# Reading an antibody interface on Vibrio ribosome recycling factor

The binder, an antibody Fv, covered a helical face of Vibrio ribosome recycling factor that mixed charged side chains with leucines, along with neighboring strands and loops. All structures and binding changes here came from a computer model's assessment of predicted interfaces, with nothing measured.

Target: MSKNKISIPLPSLIHRIGGENAKCAKSIALQHQAELKRIRRSRNWQVTADFENLRAFSAALVEIDHETYQFIIKKIDERVEALRELHLPLSDQLSALILANPNITLNELMEKTNCTLAQARTARFEADVI

Starting binder: VH: EVQLLESGGGLVRPGGSLRLSCAASEFISNFLALVWVRQAPGKGLEWVSAIDKDGGSTYYADSVKSRFTISRDNSKNTLYLQMNSLRAEDTAVYYCARDISPMTNGLDLWGRGTLVTVSS VL: QSVLTQPPSVSAAPGQKVAVSCSGSSSNIGDGTVSWYQQLPGTAPKLLIYDNSNRPSGIPDRFSGSKSGTSATLGITGLQTGDEADYYCGTYDYSLDTGVFGGGTRLTVL

The predicted pose of the binder on its target:
């Protein structure tokens, strides 16, 4: 899933960091393939990017001026951490399914995760070794 | 795996009150938003109320404003819905859910629901 | 009347595909992001799609989502009898300052 974009609301961003800093953050976001923009008809802004680019954008803001951008940094980091479960690596997804249902079949693992038979077999072996 | 479990449902007369609770298996202080959604028997989903992290902002559907109060107690790891002045149309299964972010209505985790029946 | 409009029902045979539509306005689908939920009989809803097109871990790729203007679509291919359920779209409405759902679409397989 090379295009899994995540949108993070940033309520009242201008009020919190000021217009000049928001403009600067918008430019920095662009350098990390992230889009920071205002939601029409609202006081909310949003930033949109995939997981890796959001983390990179947050890290860049920390390096540039952590205190000024702490609102944006906090919102990104909280959302990325909260969404960690939704983007679990395949091996962790398979391990969780086996733990929840030790009798789960290889075909059921493949159906639920879209993994290959080889991946399902590997997960079964690794669950049994531990 | 994070789990949510509602309790406090039951039978109540019109005009009465109930308090629903939602317990989580992880600290709710880490959840960005928590939401109550209800579903009347045989009907669709209805968004009821939400509360953001640390209780800073609360939101209510017009149908429940002034009668329902959402709150969270992070020390008890529990979300609450205080329901006052109950009406027959409040009869529903009430779900607690986690929103992936405030103002998104992307509910990635749901409880099993608790039934509230408002009847004479 | 739901804020978001969905057809009450759709149906198709096993192995086929269906689309479930969700129509809203600029203050909800237009400005926001759309989520989709599956509710199997007697169970709580489950998130299928978030942020318009993203699948959580464990949701097979035969479920897809898209948004255009003020409308959204859930696509389901390779239909299975276990897909028989109610499907809801949801988003946030910035004018109402609440979450909103569609009225639901019942999918019948065969």
């Amino acid at each position: 899933m090379s295009k899994n974009k995540i949108s993070i609301p940033l309520p009242s961003l201008i009020h919190r960091i000021g217009g000049e800093n928001a403009k600067c953050a918008k430019s920095i976001a662009l350098q990390h393939q992230a889009e920071l923009k205002r939601i029409r008809r609202s006081r909310n802004w949003q930033v949109t990017a995939d997981f890796e680019n959001l983390r990179a954008f947050s890290a860049a803001l920390v390096e540039i001026d952590h205190e000024t951008y702490q609102f944006i940094i906090k919102k990104i980091d909280e959302r990325v951490e909260a969404l960690r479960e939704l983007h679990l690596p395949l091996s962790d997804q398979l391990s969780a399914l086996i733990l929840a249902n030790p009798n789960i079949t290889l075909n059921e693992l493949m159906e639920k995760t879209n993994c290959t038979l080889a991946q399902a077999r590997t997960a079964r072996f690794e669950a049994d070794v531990i | 795996e994070v789990q949510l479990l509602e309790s406090g449902g039951g039978l109540v007369r019109p005009g009465g009150s109930l308090r629903l609770s939602c317990a989580a298996s992880e600290f709710i202080s880490n959840f960005l938003a928590l939401v109550w959604v209800r579903q009347a028997p045989g009907k669709g989903l209805e968004w009821v109320s939400a509360i953001d992290k640390d209780g800073g902002s609360t939101y209510y559907a017009d149908s429940v404003k002034s009668r329902f109060t959402i709150s969270r107690d992070n020390s008890k790891n529990t979300l609450y819905l205080q329901m006052n002045s109950l009406r027959a149309e409040d009869t529903a299964v009430y779900y607690c859910a986690r929103d992936i972010s405030p103002m998104t209505n992307g509910l990635d985790l749901w409880g099993r629901g608790t039934l509230v029946t408002v009847s004479s | 009347q739901s804020v978001l409009t969905q057809p009450p029902s759709v149906s198709a045979a096993p192995g086929q595909k269906v689309a479930v539509s969700c129509s809203g306005s600029s203050s909800n689908i237009g400005d926001g992001t759309v989520s989709w939920y599956q509710q199997l009989p007697g169970t709580a809803p489950k998130l299928l799609i978030y942020d318009n097109s993203n699948r959580p871990s464990g949701i097979p790729d035969r479920f897809s989502g898209s948004k255009s203007g003020t409308s959204a679509t859930l696509g389901i291919t390779g239909l299975q009898t276990g897909d028989e359920a109610d499907y809801y779209c949801g988003t946030y409405d910035y004018s109402l300052d609440t979450g909103v759902f569609g009225g639901g679409t019942r999918l019948t397989v065969l």

Numbering runs sequentially along each chain. Binder residues are marked HC (heavy chain) or LC (light chain), and unmarked residues belong to the target. Each design was built on and compared with the baseline, the best design up to that point.

## 1. LC position 94

Glutamine in place of LC Tyr94 came out behind in the prediction. The tyrosine, in CDR-L3, had packed against Ile39, a nonpolar contact that probably suited a ring better than an amide. The variant could not be placed confidently.

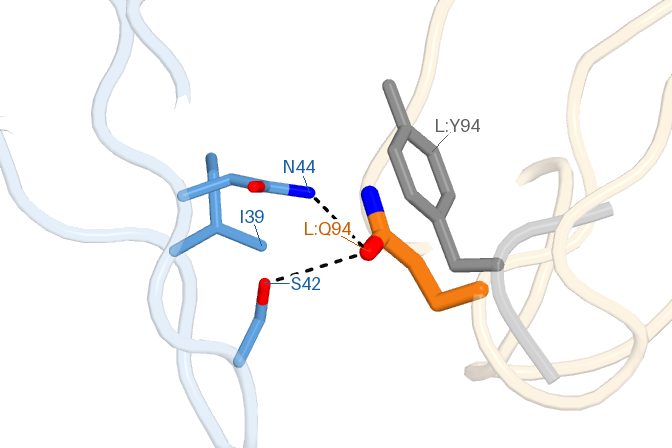
Glutamine in place of LC Tyr94 near Ile39, Ser42 and Asn44, with the old side chain gray, the new one orange and target residues blue. Only one of the repeated predictions is pictured each time, with dashes for its possible hydrogen bonds; a bond that most other predictions lack is treated as absent in the text.

## 2. HC position 102 and LC position 26

Arginine in place of HC Pro102, with tyrosine in place of LC Ser26, underperformed badly in silico. The proline had grazed Pro9, and the serine had hydrogen-bonded to Arg41. With no reliable pose, neither the added charge nor the bulky ring could be singled out.

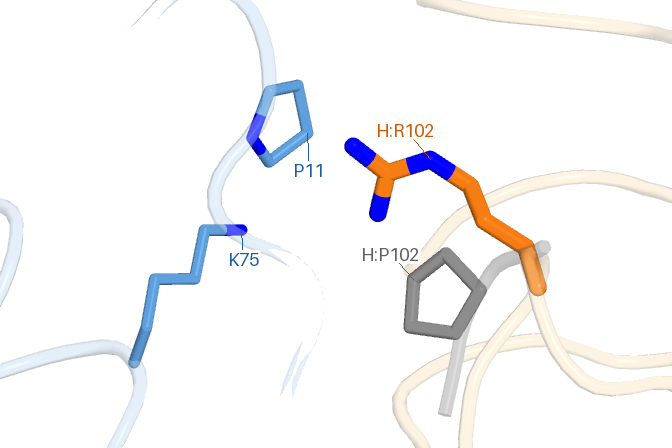
Arginine in place of HC Pro102, overlaid on the baseline pose near Pro11 and Lys75.

## 3. HC position 100 and LC position 51

Phenylalanine in place of HC Ile100 and isoleucine in place of LC Asp51 were predicted to destabilize the complex greatly. HC Ile100 had rested on Arg79 and Leu83. LC Asp51 had touched Ile6, hydrogen-bonded to the Ser7 backbone and formed a salt bridge with Arg79. An isoleucine side chain could supply neither polar interaction, though the new pose was uncertain.

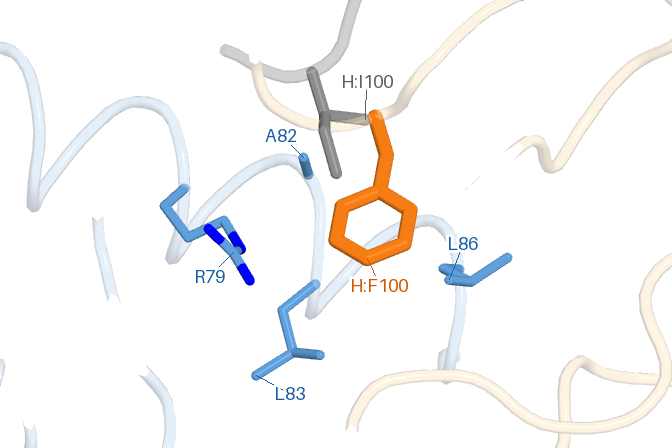
Phenylalanine in place of HC Ile100, with Arg79, Ala82, Leu83 and Leu86.

## 4. HC positions 34 and 56

Methionine in place of HC Leu34, plus serine in place of HC Gly56, fell behind in the prediction. Neither original residue had touched the target consistently, and no dependable pose emerged, so contacts left this unexplained.

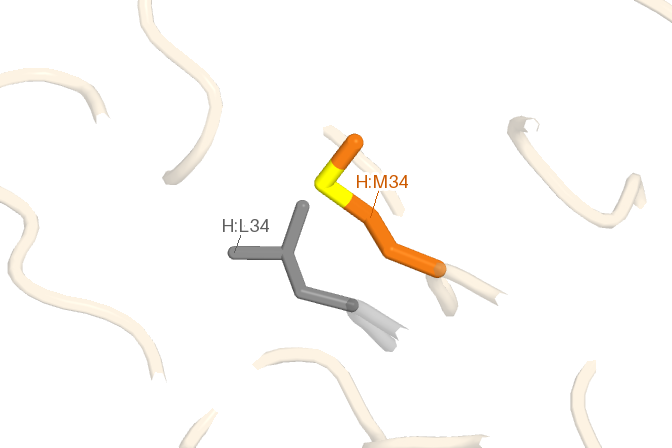
Methionine in place of HC Leu34, with no target residue close enough to draw.

## 5. LC positions 31 and 54

With isoleucine in place of LC Asp31 and threonine in place of LC Asn54, the design came out far behind in the prediction. The aspartate had packed against Ile39 and Arg40, pairing with the arginine's charge. The asparagine had touched Asn4 and hydrogen-bonded to the Lys5 backbone. Either site could have suffered, but the new arrangement was unresolved.

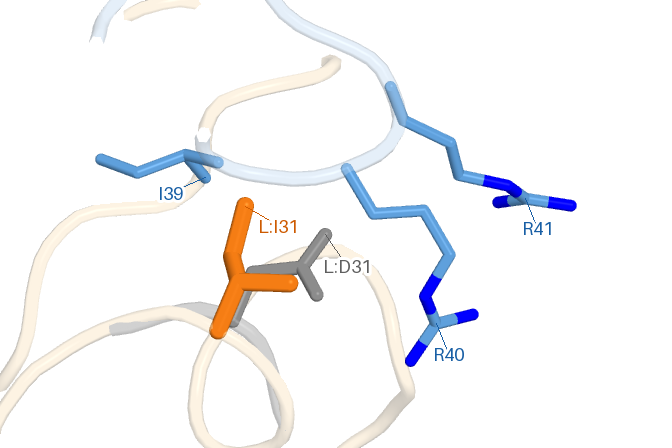
Isoleucine in place of LC Asp31, overlaid on the baseline pose near Ile39, Arg40 and Arg41.

## 6. HC position 32

Tyrosine in place of HC Leu32 underperformed in silico. This CDR-H1 leucine had lain against Glu78, Arg79 and Ala82 on the helix. A larger, rigid ring may have fitted poorly there, although no trustworthy pose confirmed it.

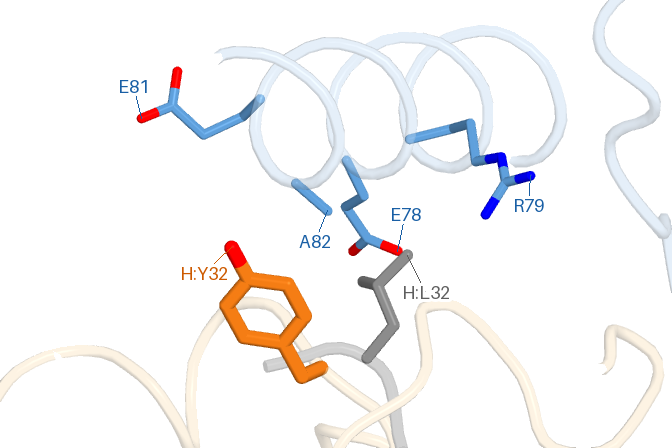
Tyrosine in place of HC Leu32, with Glu78, Arg79, Glu81 and Ala82.

## 7. LC positions 31 and 54

Methionine in place of LC Asp31, alongside glutamine in place of LC Asn54, was predicted to destabilize the complex severely. Methionine could not pair with Arg40's charge, and glutamine's extra length may have misplaced the amide that had reached Lys5. The pose was again uncertain.

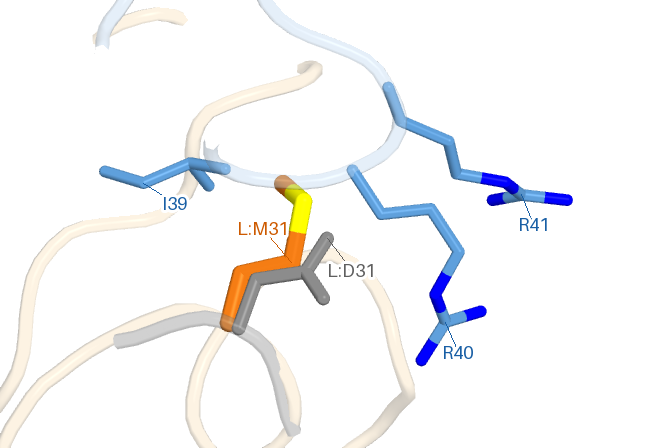
Methionine in place of LC Asp31, overlaid on the baseline pose near Ile39, Arg40 and Arg41.

## 8. LC positions 57 and 94

Alanine in place of LC Ser57 and asparagine in place of LC Tyr94 came out behind in the prediction. The serine had hydrogen-bonded to the backbones of Leu86 and Leu88 and touched Gln93. Losing its hydroxyl, or the ring against Ile39, might explain why this design found no convincing pose.

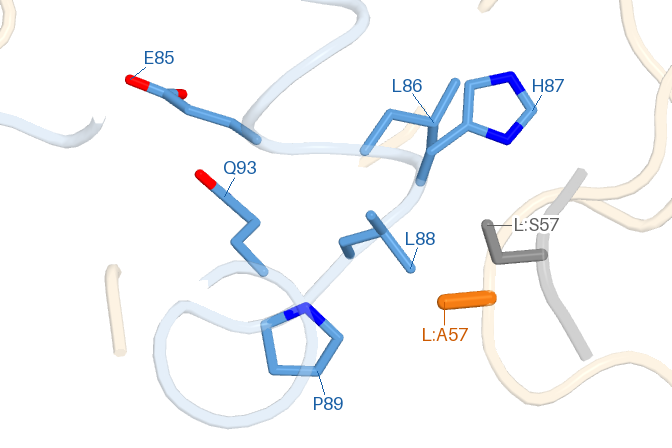
Alanine in place of LC Ser57, with Leu86, His87, Leu88 and Gln93.

## 9. LC position 31

Proline in place of LC Asp31 underperformed in silico. Its placement was unreliable, but this lone mutation showed that the position mattered by itself. Like isoleucine and methionine, proline lacked the negative charge that had complemented Arg40, and it may also have constrained CDR-L1.

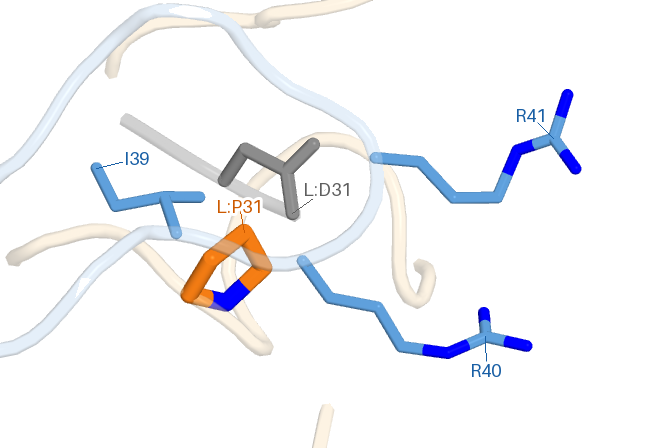
Proline in place of LC Asp31, with Ile39, Arg40 and Arg41.

## 10. HC position 100 and LC position 98

Leucine in place of HC Ile100, with alanine in place of LC Thr98, came out ahead in the prediction. The isoleucine had packed on Arg79 and Leu83, whereas leucine only brushed those residues and Leu86. LC position 98 made no steady contact either way, so contacts did not explain the gain. Both mutations entered the baseline.

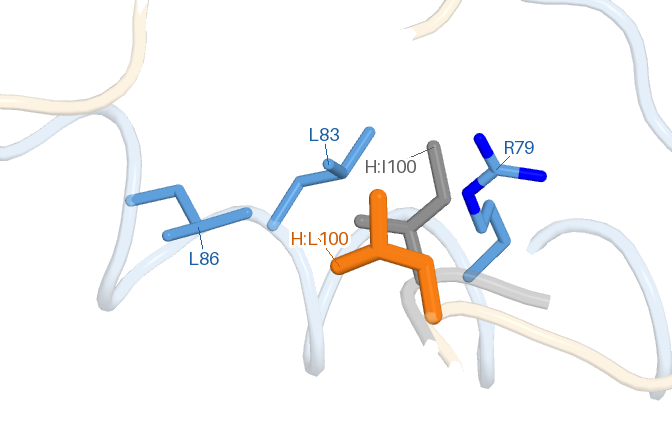
Leucine in place of HC Ile100, with Arg79, Leu83 and Leu86.

## 11. HC position 54 and LC position 57

Tyrosine in place of HC Asp54 and alanine in place of LC Ser57 were predicted to destabilize the complex. A salt bridge with Lys74 gave way to glancing contact with Lys74 and Glu78, and the alanine lost the serine's backbone-to-backbone hydrogen bond with Leu86. New packing of HC Thr104 on Pro9 apparently did not compensate.

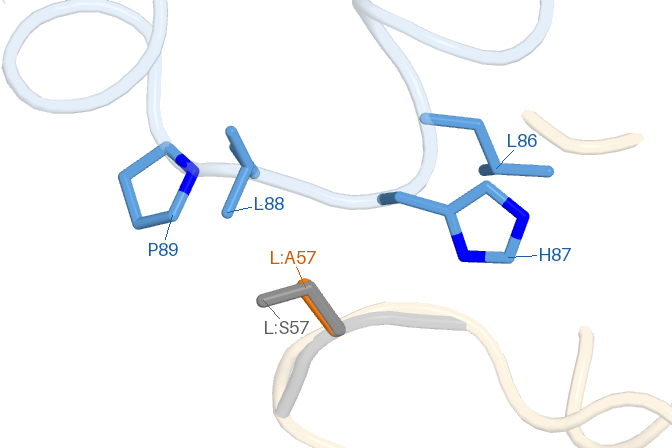
Alanine in place of LC Ser57 near Leu86, His87 and Leu88, with the old binder overlaid on the new pose.

## 12. LC positions 51 and 54

Serine in place of LC Asp51, with glutamate in place of LC Asn54, trailed far behind in the prediction. Serine lacked the charge for Arg79, and glutamate lacked the amide that had reached the Lys5 backbone. Moving the acid along CDR-L2 seemed no substitute, though the pose remained doubtful.

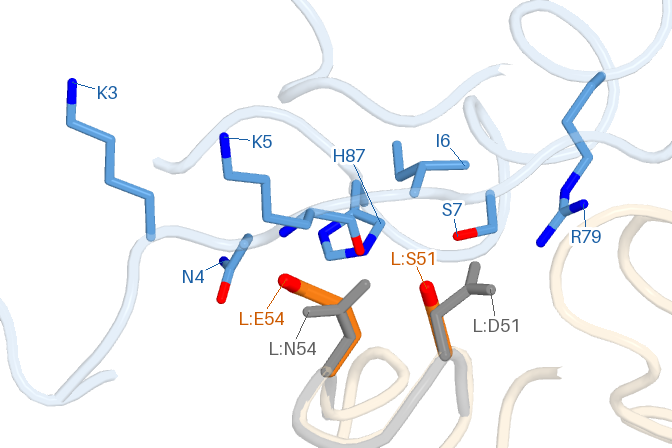
Serine in place of LC Asp51 and glutamate in place of LC Asn54, overlaid on the baseline pose near Asn4, Lys5, Ile6 and Arg79.

## 13. LC positions 51 and 57

Glutamine in place of LC Asp51 and glycine in place of LC Ser57 underperformed heavily in silico. Neutral glutamine could not keep the Arg79 salt bridge, and glycine may have loosened the backbone bonded to Leu86. No reliable pose showed which mattered more.

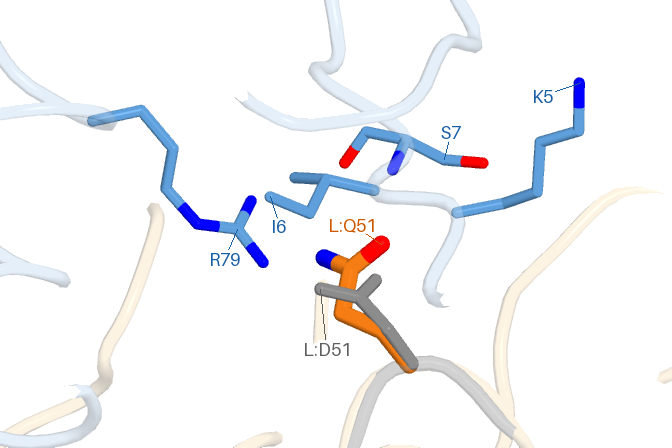
Glutamine in place of LC Asp51, overlaid on the baseline pose near Lys5, Ile6, Ser7 and Arg79.

## 14. LC positions 50 and 94

Leucine in place of LC Tyr50, plus threonine in place of LC Tyr94, was predicted to destabilize the complex sharply. LC Tyr50, a framework residue, had covered Leu83, Leu86 and His87 and hydrogen-bonded to the histidine. LC Tyr94 had rested on Ile39 and Asn44. The smaller replacements probably covered less surface, but could not be positioned with confidence.

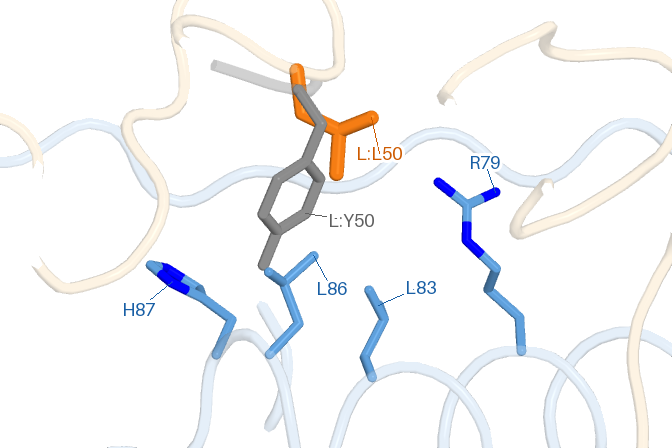
Leucine in place of LC Tyr50, with Arg79, Leu83, Leu86 and His87.

## 15. HC position 100

Valine in place of HC Leu100 came out behind in the prediction. Valine packed against Arg79 but lost leucine's light contacts with Leu83 and Leu86. Leucine's longer reach may have suited this nonpolar patch better.

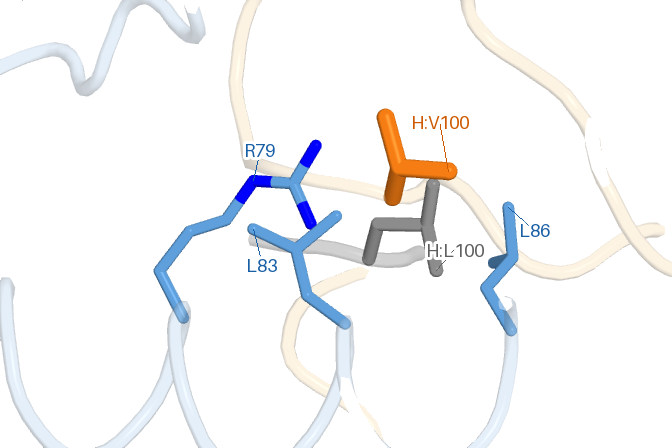
Valine in place of HC Leu100, with Arg79, Leu83 and Leu86.

## 16. HC position 102

Isoleucine in place of HC Pro102 outperformed the baseline by a wide margin in silico. Proline had only grazed Pro9, while isoleucine lightly touched Pro9, Pro11 and Lys75. Elsewhere, HC Leu100 packed on Arg79, and HC Asp52 gained a salt bridge with Lys75 while sitting near the like-charged Glu78. HC Lys53 lost its salt bridge with Glu78. Removing proline's constraint may have let CDR-H3 and its neighbors resettle. The mutation was carried forward.

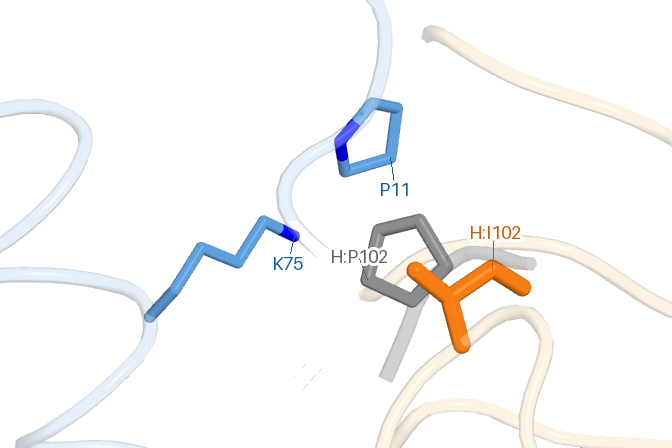
Isoleucine in place of HC Pro102, with Pro11 and Lys75.

## 17. HC positions 53 and 105

Serine in place of HC Lys53, with valine in place of HC Asn105, was predicted to stabilize the complex. The lysine had by now only skimmed Glu78, whereas the short serine hydrogen-bonded to it. HC position 105 had no steady contact before or after. The new bond plausibly helped, but the mutations were not tried separately. Both were kept.

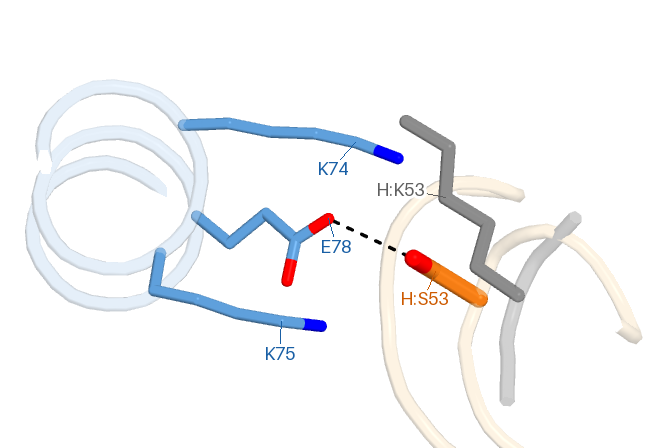
Serine in place of HC Lys53, with Lys74, Lys75 and Glu78.

## What the target wanted

Design 17 was the best overall, far ahead of the start in the prediction and with a confidently modelled interface. It carried HC Ser53, HC Leu100, HC Ile102, HC Val105 and LC Ala98.

Final binder: VH: EVQLLESGGGLVRPGGSLRLSCAASEFISNFLALVWVRQAPGKGLEWVSAIDSDGGSTYYADSVKSRFTISRDNSKNTLYLQMNSLRAEDTAVYYCARDLSIMTVGLDLWGRGTLVTVSS VL: QSVLTQPPSVSAAPGQKVAVSCSGSSSNIGDGTVSWYQQLPGTAPKLLIYDNSNRPSGIPDRFSGSKSGTSATLGITGLQTGDEADYYCGTYDYSLDAGVFGGGTRLTVL

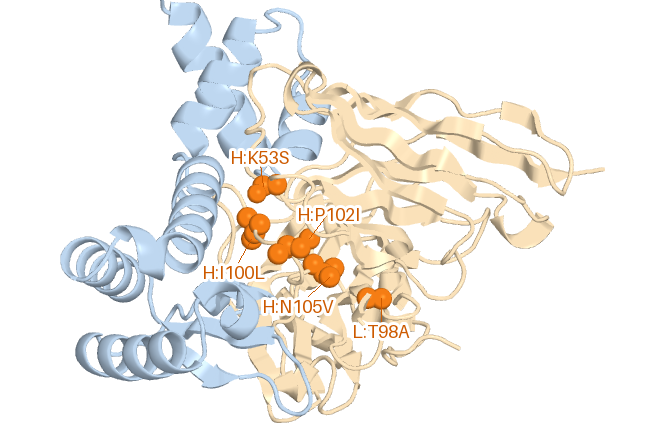
The final complex, with the target pale blue, the binder pale orange and side chains that differ from the start as orange spheres.

Along the helix, the predictions favored complementary charges: HC Asp54 at Lys74, HC Asp52 at Lys75, LC Asp51 at Arg79 and HC Arg98 at Glu85. Small hydroxyl side chains added hydrogen bonds, from HC Ser53 to Glu78 and from HC Ser101 and HC Thr104 to Arg79. Several of these positions were never varied, so their roles rested on modelled contacts alone.

For packing, the predictions favored leucines at HC positions 32 and 100 against the helix, and HC Ile102 and HC Met103 near Pro11. Tyrosines suited LC position 50, over Leu83, Leu86 and His87, and LC position 94, against Ile39. LC Asn54 and LC Ser57 held the target's backbone at Lys5 and Leu86.

The predictions argued against tyrosine at HC position 32, valine at HC position 100 and smaller residues at LC position 94. They also disfavored nonpolar replacements for LC Asp31, even though its Arg40 salt bridge was absent from the final model. Every design that neutralized LC Asp51 fell far behind in silico, although each also carried a second mutation.